Designing a minibinder against MarR

The surface our binder covers on MarR, a bacterial DNA-binding transcriptional repressor, is mostly helical. It holds a patch of leucines and a tryptophan, with arginines, lysines and other polar residues around it. The binder, 89 residues long, lays its second and third helices across this surface.

Here is the target: MIEMEKLPVNVDEKHSKSRLRLWLKILGVSQYIQSDLRQKFRVEFNSTLPRFDVLATLARYEEGMKMSELSTALRVSGGNVTGIIDRLIDDEFVERTVMPNDRRASCVSLTALGRKEFEVQAKAHEAWVNELLISLDDDSLHILSHQLDAIIHHVVKD

And here is the starting binder: MTKDFIIEFYENGEISKNEELHLLFVRLQRAAGEQQSYFEDADEVYADMKDPNDEEDLKRIAYLKEKIKEASDEFNELETAAEETLDQF

Folding the sequences together gives this model.
């Protein structure tokens, strides 16, 4: 038996269309921001969003991460985490070691050079996001963030 | 696919504003997904590229840039059409 019955919904057309318009705006803003950030990483750092995500993830774990853990944390469509790590090692931003208790596992961590590079890119990324969202004052940021959280909470619970 | 294609395909069937809006959102979500997929493919080429002058990699990048622009242009056209359709309600 289905735990939730589908009830007849008498949807106010103006209200439902307003929600569709909001969804259109969310979809558009997301597409624009992602495109803008990818272009800026390409132009200013000769880099990519997935490469930045790897640096950011490793920066959180100063002791490093197993490759299996990193791959799981960074699972994105079309991403090649192993290839990104190999290139970061070639650039001397990442180093690879073998775990003493698991000889089949690789462990990776940022070098001092890689940490400095991440900090430069992270500062730029924050500045870009700040500019993209500059039209939202402090009160608007808090209200919007709260409303978006409420939407996510509803979708996840059901 | 563009606003003109959607309108032409359904114009003679007298599709409702709701049906048109539904089709525009389906196309918008598909165009957004295509753009994301092409970006991810381009990220992979750049990540694996060892020789910046490799002809096959450069051809792949050029193809992907063209596809990204096409998907972006399609999304923008569909977004405008969806806004115009929503304004009629």
């Amino acid at each position: 038996m289905i735990e939730m019955e589908k009830l007849p919904v008498n949807v106010d057309e103006k209200h439902s269309k307003s929600r569709l318009r909001l969804w259109l705006k969310i979809l558009g803003v997301s597409q624009y921001i992602q495109s803008d950030l990818r272009q800026k990483f390409r132009v200013e750092f000769n880099s990519t969003l997935p490469r930045f995500d790897v640096l950011a993830t490793l920066a959180r774990y100063e002791e490093g991460m197993k490759m299996s853990e990193l791959s799981t944390a960074l699972r994105v469509s079309g991403g090649n985490v192993t290839g990104i790590i190999d290139r970061l090692i070639d650039d001397e931003f990442v180093e690879r070691t073998v775990m003493p208790n698991d000889r089949r596992a690789s462990c990776v961590s940022l070098t001092a050079l890689g940490r400095k590079e991440f900090e430069v890119q992270a500062k730029a990324h924050e500045a870009w996001v700040n500019e993209l969202l500059i039209s939202l004052d402090d009160d608007s940021l808090h209200i919007l963030s709260h409303q978006l959280d409420a939407i996510i909470h509803h979708v996840v619970k059901d | 696919m563009t606003k003109d294609f959607i309108i032409e395909f359904y114009e003679n069937g007298e599709i409702s504003k709701n049906e048109e809006l539904h089709l525009l959102f389906v196309r918008l979500q598909r165009a957004a997904g295509e753009q994301q997929s092409y970006f991810e493919d381009a990220d992979e080429v750049y990540a694996d590229m060892k020789d910046p002058n490799d002809e096959e990699d450069l051809k792949r990048i050029a193809y992907l840039k063209e596809k990204i622009k096409e998907a972006s242009d399609e999304f923008n056209e569909l977004e405008t059409a969806a806004e115009e359709t929503l304004d009629q309600f």

All the structures and binding outcomes here are predictions, with no experimental measurements behind them. We compare each mutant with the working design, meaning the best so far.

We begin with E44→M on the binder's second helix, where the glutamate rests against target N80. Predicted binding is about the same, so we keep the starting design. The methionine only grazes target N80 and R87, apparently adding little.

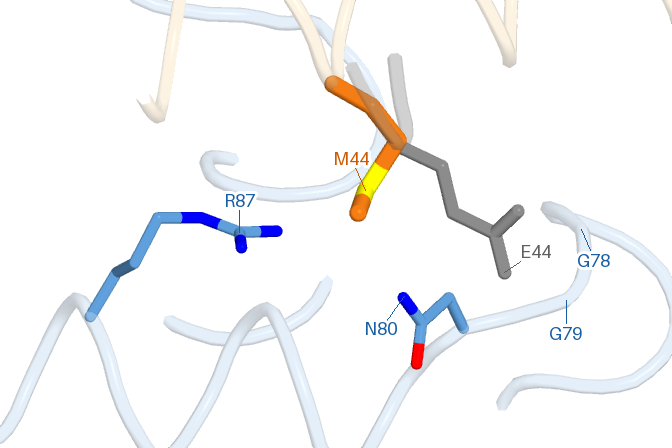
Binder E44→M near target N80 and R87, with the old side chain gray, the new one orange and target residues blue. Only one of the repeated predictions is pictured each time, with dashes for its possible hydrogen bonds; the text follows the consensus of the predictions, so the two can differ.

Next is K50→D/F75→V. The binder's loop residue K50 brushes target R87, while F75, on the third helix, lies against target L27, G28 and Q31. The mutant comes out level in the prediction and is set aside. Its placement on the target is uncertain, so contacts cannot explain why.

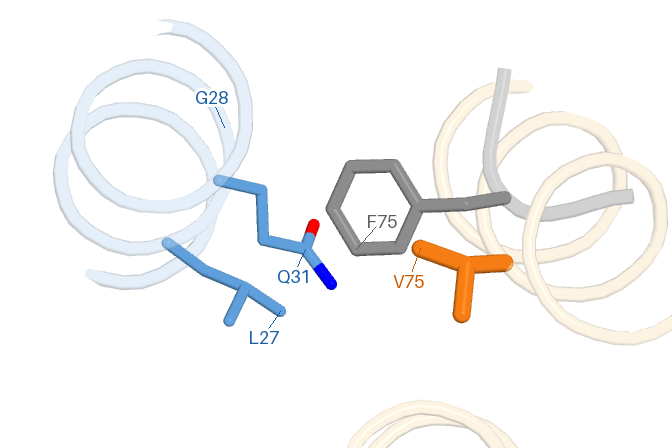
Binder F75→V beside target L27, G28 and Q31.

A82→F enlarges a third-helix alanine that touches target L24. Predicted affinity is lower. The model cannot place this mutant reliably, but an aromatic ring may be too bulky here.

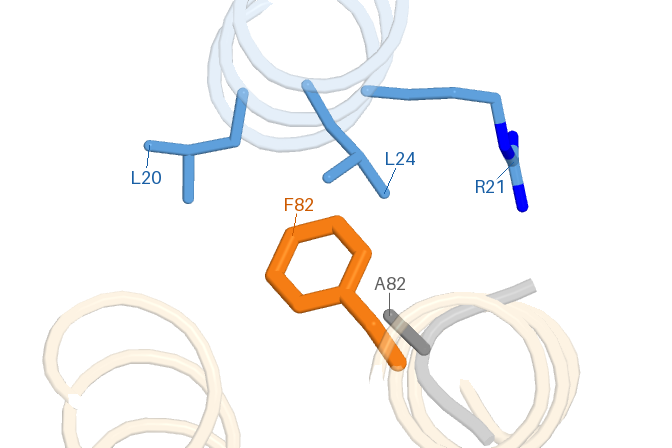
Binder A82→F with target L20, R21 and L24.

N18→H/E44→R alters both ends of the second helix, where N18 hydrogen-bonds to target K17 and E44 meets target N80. This mutant is less likely to bind, by the model, and has no dependable bound structure. Losing the hydrogen bond or bringing positive charge to a basic surface could each be responsible.

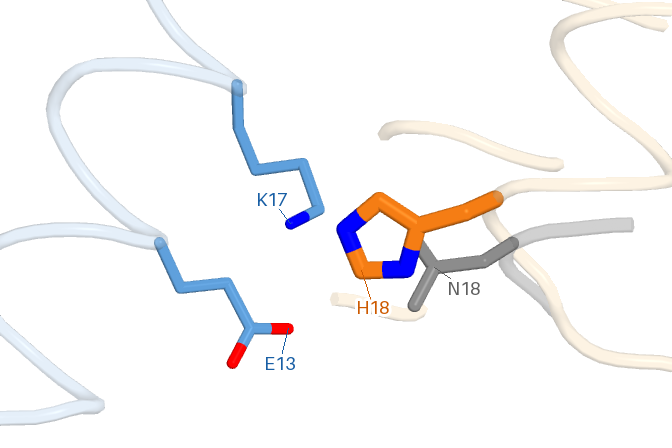
Binder N18→H near target E13 and K17.

Now take L86→E. This third-helix leucine lies against target K17 and R21, with a backbone hydrogen bond to the latter. Predicted binding is weaker. We have no trustworthy new contacts, but leucine may suit the hydrocarbon stems of those side chains better than glutamate suits their charged tips.

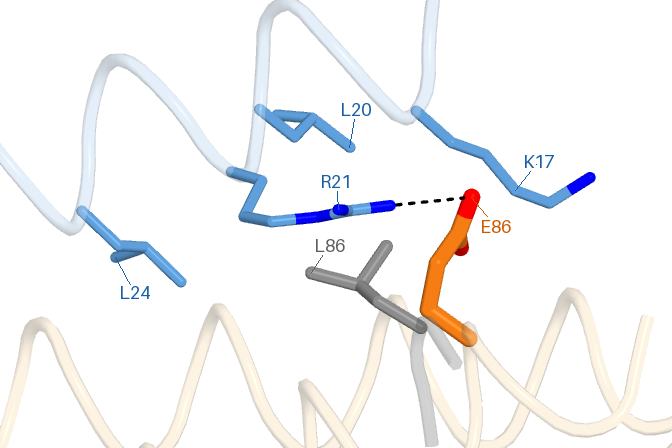
Binder L86→E among target K17, L20, R21 and L24.

F39→E replaces a second-helix ring that rests on target S35 and R38. The mutant comes out ahead in the prediction and becomes the working design. The glutamate still touches R38, hydrogen-bonds to S35, and makes a salt bridge and a backbone hydrogen bond with target R42. A polar side chain probably suits this polar, basic patch, enough to offset contacts lost elsewhere with target W23 and Q31.

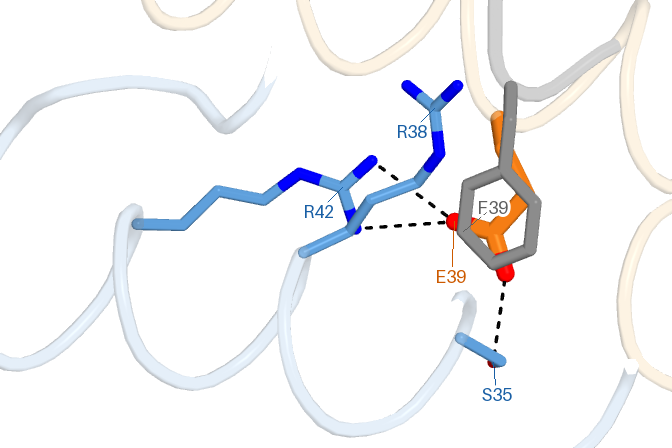
Binder F39→E with target S35, R38 and R42.

On this new background comes L86→E again, with the leucine still against target K17 and R21. We get an expected binder that is far weaker, and whose position is unresolved. Again, the likely cost is lost nonpolar contact.

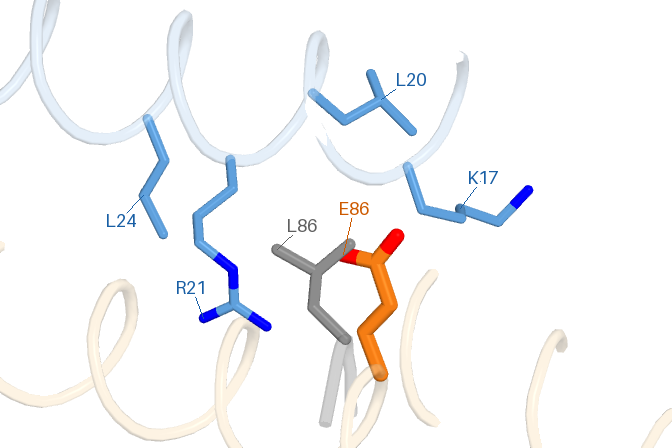
Binder L86→E, laid onto the earlier design's pose, near target K17, L20, R21 and L24.

E39→V exchanges the glutamate that engages target S35, R38 and R42. The mutant falls behind in the prediction. No clear binding arrangement emerges, but valine's side chain can form neither hydrogen bonds nor salt bridges, which plausibly matters here.

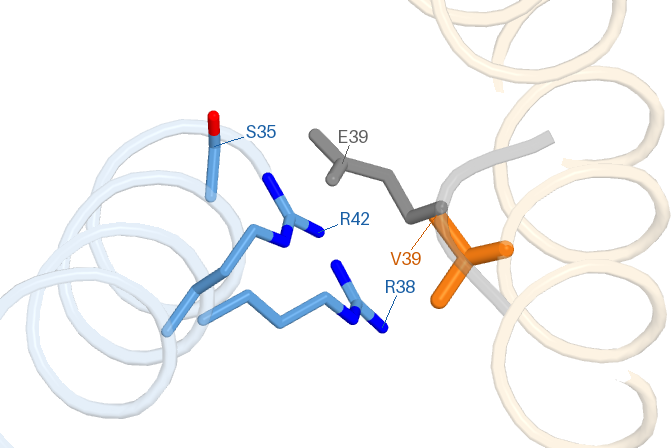
Binder E39→V beside target S35, R38 and R42.

Consider L28→V/E83→L. On the second helix, L28 skims target L24 and L27; on the third, E83 touches L24 and forms salt bridges with target R21 and K25. Predicted affinity is higher, and both replacements carry forward. V28 now sits against L24, and L83 against R21 and L24, without the salt bridges. Closer nonpolar packing may explain the gain, though we cannot credit either replacement alone.

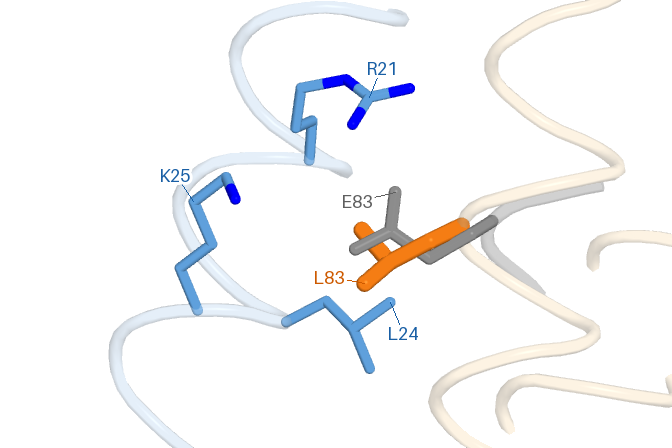
Binder E83→L with target R21, L24 and K25.

Then comes F9→M/A82→I/L83→E. F9, on the first helix, has no lasting target contact, A82 now only grazes target L24, and L83 touches target R21 and L24. This mutant is expected to be a stronger binder, so it becomes the working design. M9 stays off the interface, I82 settles against L24, and E83 regains its salt bridges, while binder E39 loses its bridge to target R42. Isoleucine may fill a space that phenylalanine overfills, but its share of the gain is unknown.

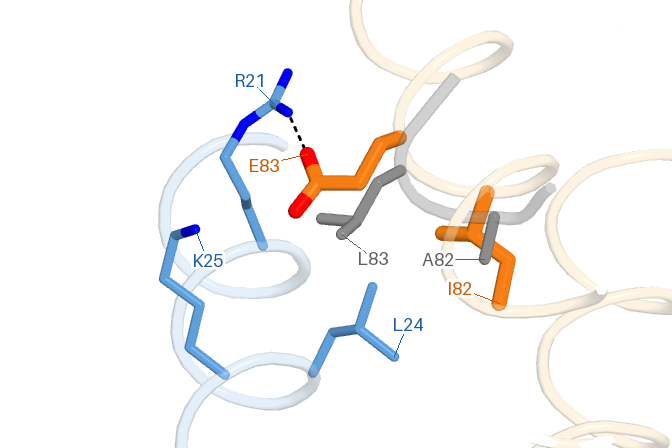
Binder L83→E/A82→I near target R21, L24 and K25.

E39→H/E79→D/D87→N changes three acidic residues. E39 contacts target S35 and R38, while on the third helix E79 touches target L24 and D87 forms a salt bridge with target R21. Predicted affinity hardly moves, and the working design stays. H39 leans on R38, D79 keeps L24, and N87 hydrogen-bonds to R21. Polar substitutes may suffice here, unless opposing effects cancel.

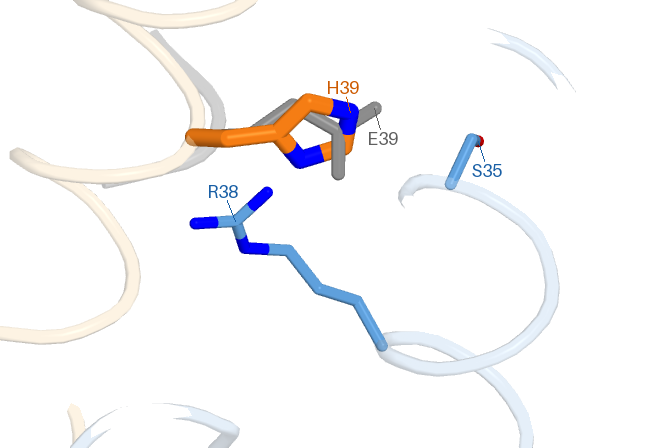
Binder E39→H beside target S35 and R38.

In S37→R/E79→K/F89→L, the second-helix serine has no persistent target contact, E79 touches target L24, and the terminal F89 touches target K17. By the model, the mutant is less likely to bind. K79 and L89 keep those partners and R37 finds none, but binder N18 and L21 let go of K17, and E83 loses its bridge to target K25. Added positive charge might be unwelcome near this basic surface, though the replacements are not separated.

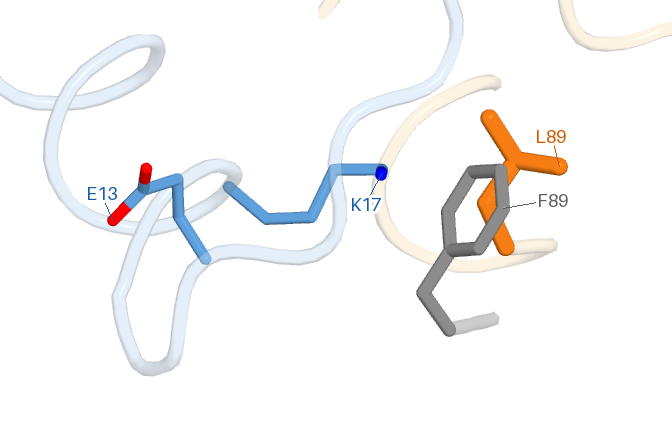
Binder F89→L near target E13 and K17.

M1→F/L86→H changes the binder's first residue, which makes no regular contact, and the leucine against target K17 and R21. Predicted binding weakens. F1 remains unengaged and H86 touches the same pair, while binder D43 loses a salt bridge to target R42. Alongside the glutamate mutants, this suggests that position 86 prefers a nonpolar side chain.

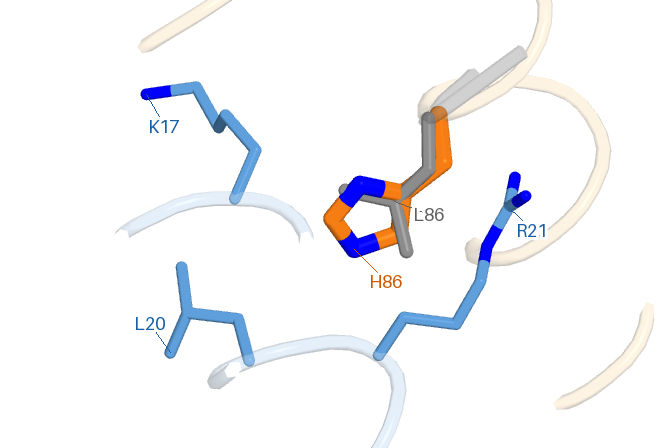
Binder L86→H with target K17, L20 and R21.

D43→S shortens a second-helix aspartate that forms salt bridges with target R38 and R42 and touches T48 and P50 in a target loop. The mutant is more likely to bind, by the model, and we carry it forward. Serine keeps only T48, but the binder shifts, bringing its Q36 against target Q31 and R38, with a hydrogen bond to Q31. The benefit may come from that repositioning, since the serine's own contacts do not explain it.

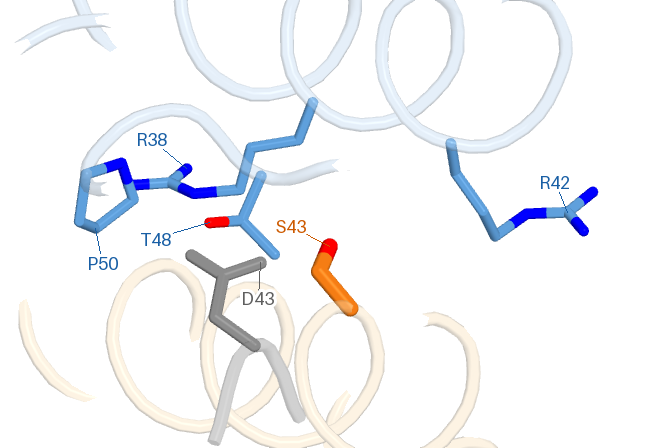
Binder D43→S among target R38, R42, T48 and P50.

S43→D/E44→M/D48→I reworks the end of the second helix. S43 touches target T48, E44 hydrogen-bonds to T48 and forms a salt bridge with target R51, and D48 bridges to target R51 and R87. Predicted binding is stronger, and all three replacements are kept. D43 recovers target P50 and the R38 salt bridge. M44 lies against target P50, N80 and I84, while I48 meets target N80 and G83 and has a backbone hydrogen bond with R87. The added nonpolar contact probably helps. Since E44→M alone made little difference earlier, any benefit from it may depend on its neighbours.

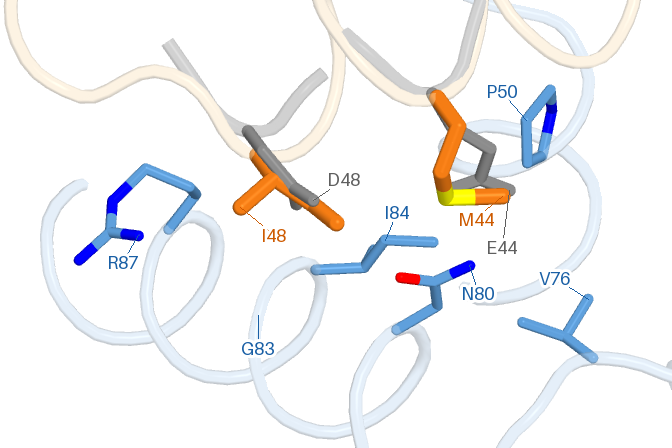
Binder E44→M/D48→I, with the old binder laid onto the new pose, near target P50, N80, G83, I84 and R87.

That mutant is the best of the series, and its predicted binding is far stronger than the start's. It carries F9→M/L28→V/F39→E/E44→M/D48→I/A82→I.

Its sequence is: MTKDFIIEMYENGEISKNEELHLLFVRVQRAAGEQQSYEEDADMVYAIMKDPNDEEDLKRIAYLKEKIKEASDEFNELETAIEETLDQF

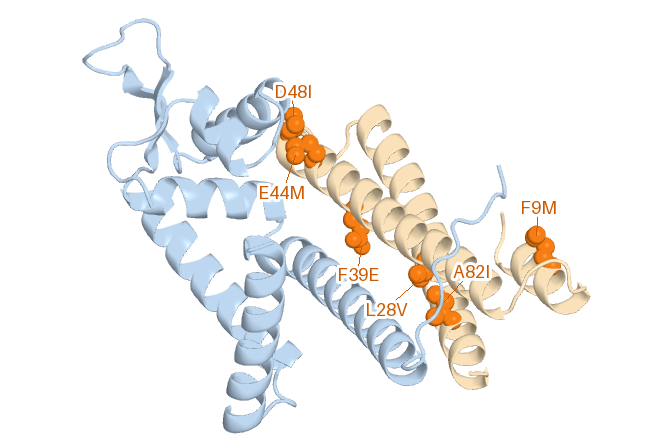
The whole final complex, with the target pale blue, the binder pale orange and side chains that differ from the start as orange spheres.

So what does MarR want from a binder? The predictions favor nonpolar cover around target L24, supplied by binder F25, V28 and I82, and a leucine at binder position 86 against target K17 and R21. They favor a polar residue at binder position 39, facing target S35 and R38, with glutamate the best supported. In combination, they also favor nonpolar binder M44 and I48 against the target's N80 to I84 stretch.

Around these, binder N18, Q29 and Q35 supply hydrogen bonds, and D43, E83 and D87 supply salt bridges, although each acid is replaced in some mutant without a predicted loss. The predictions argue against glutamate, and probably histidine, at binder position 86, against phenylalanine at 82, and against phenylalanine or valine at 39. More tentatively, they argue against adding positive charge to a binder for this already basic surface.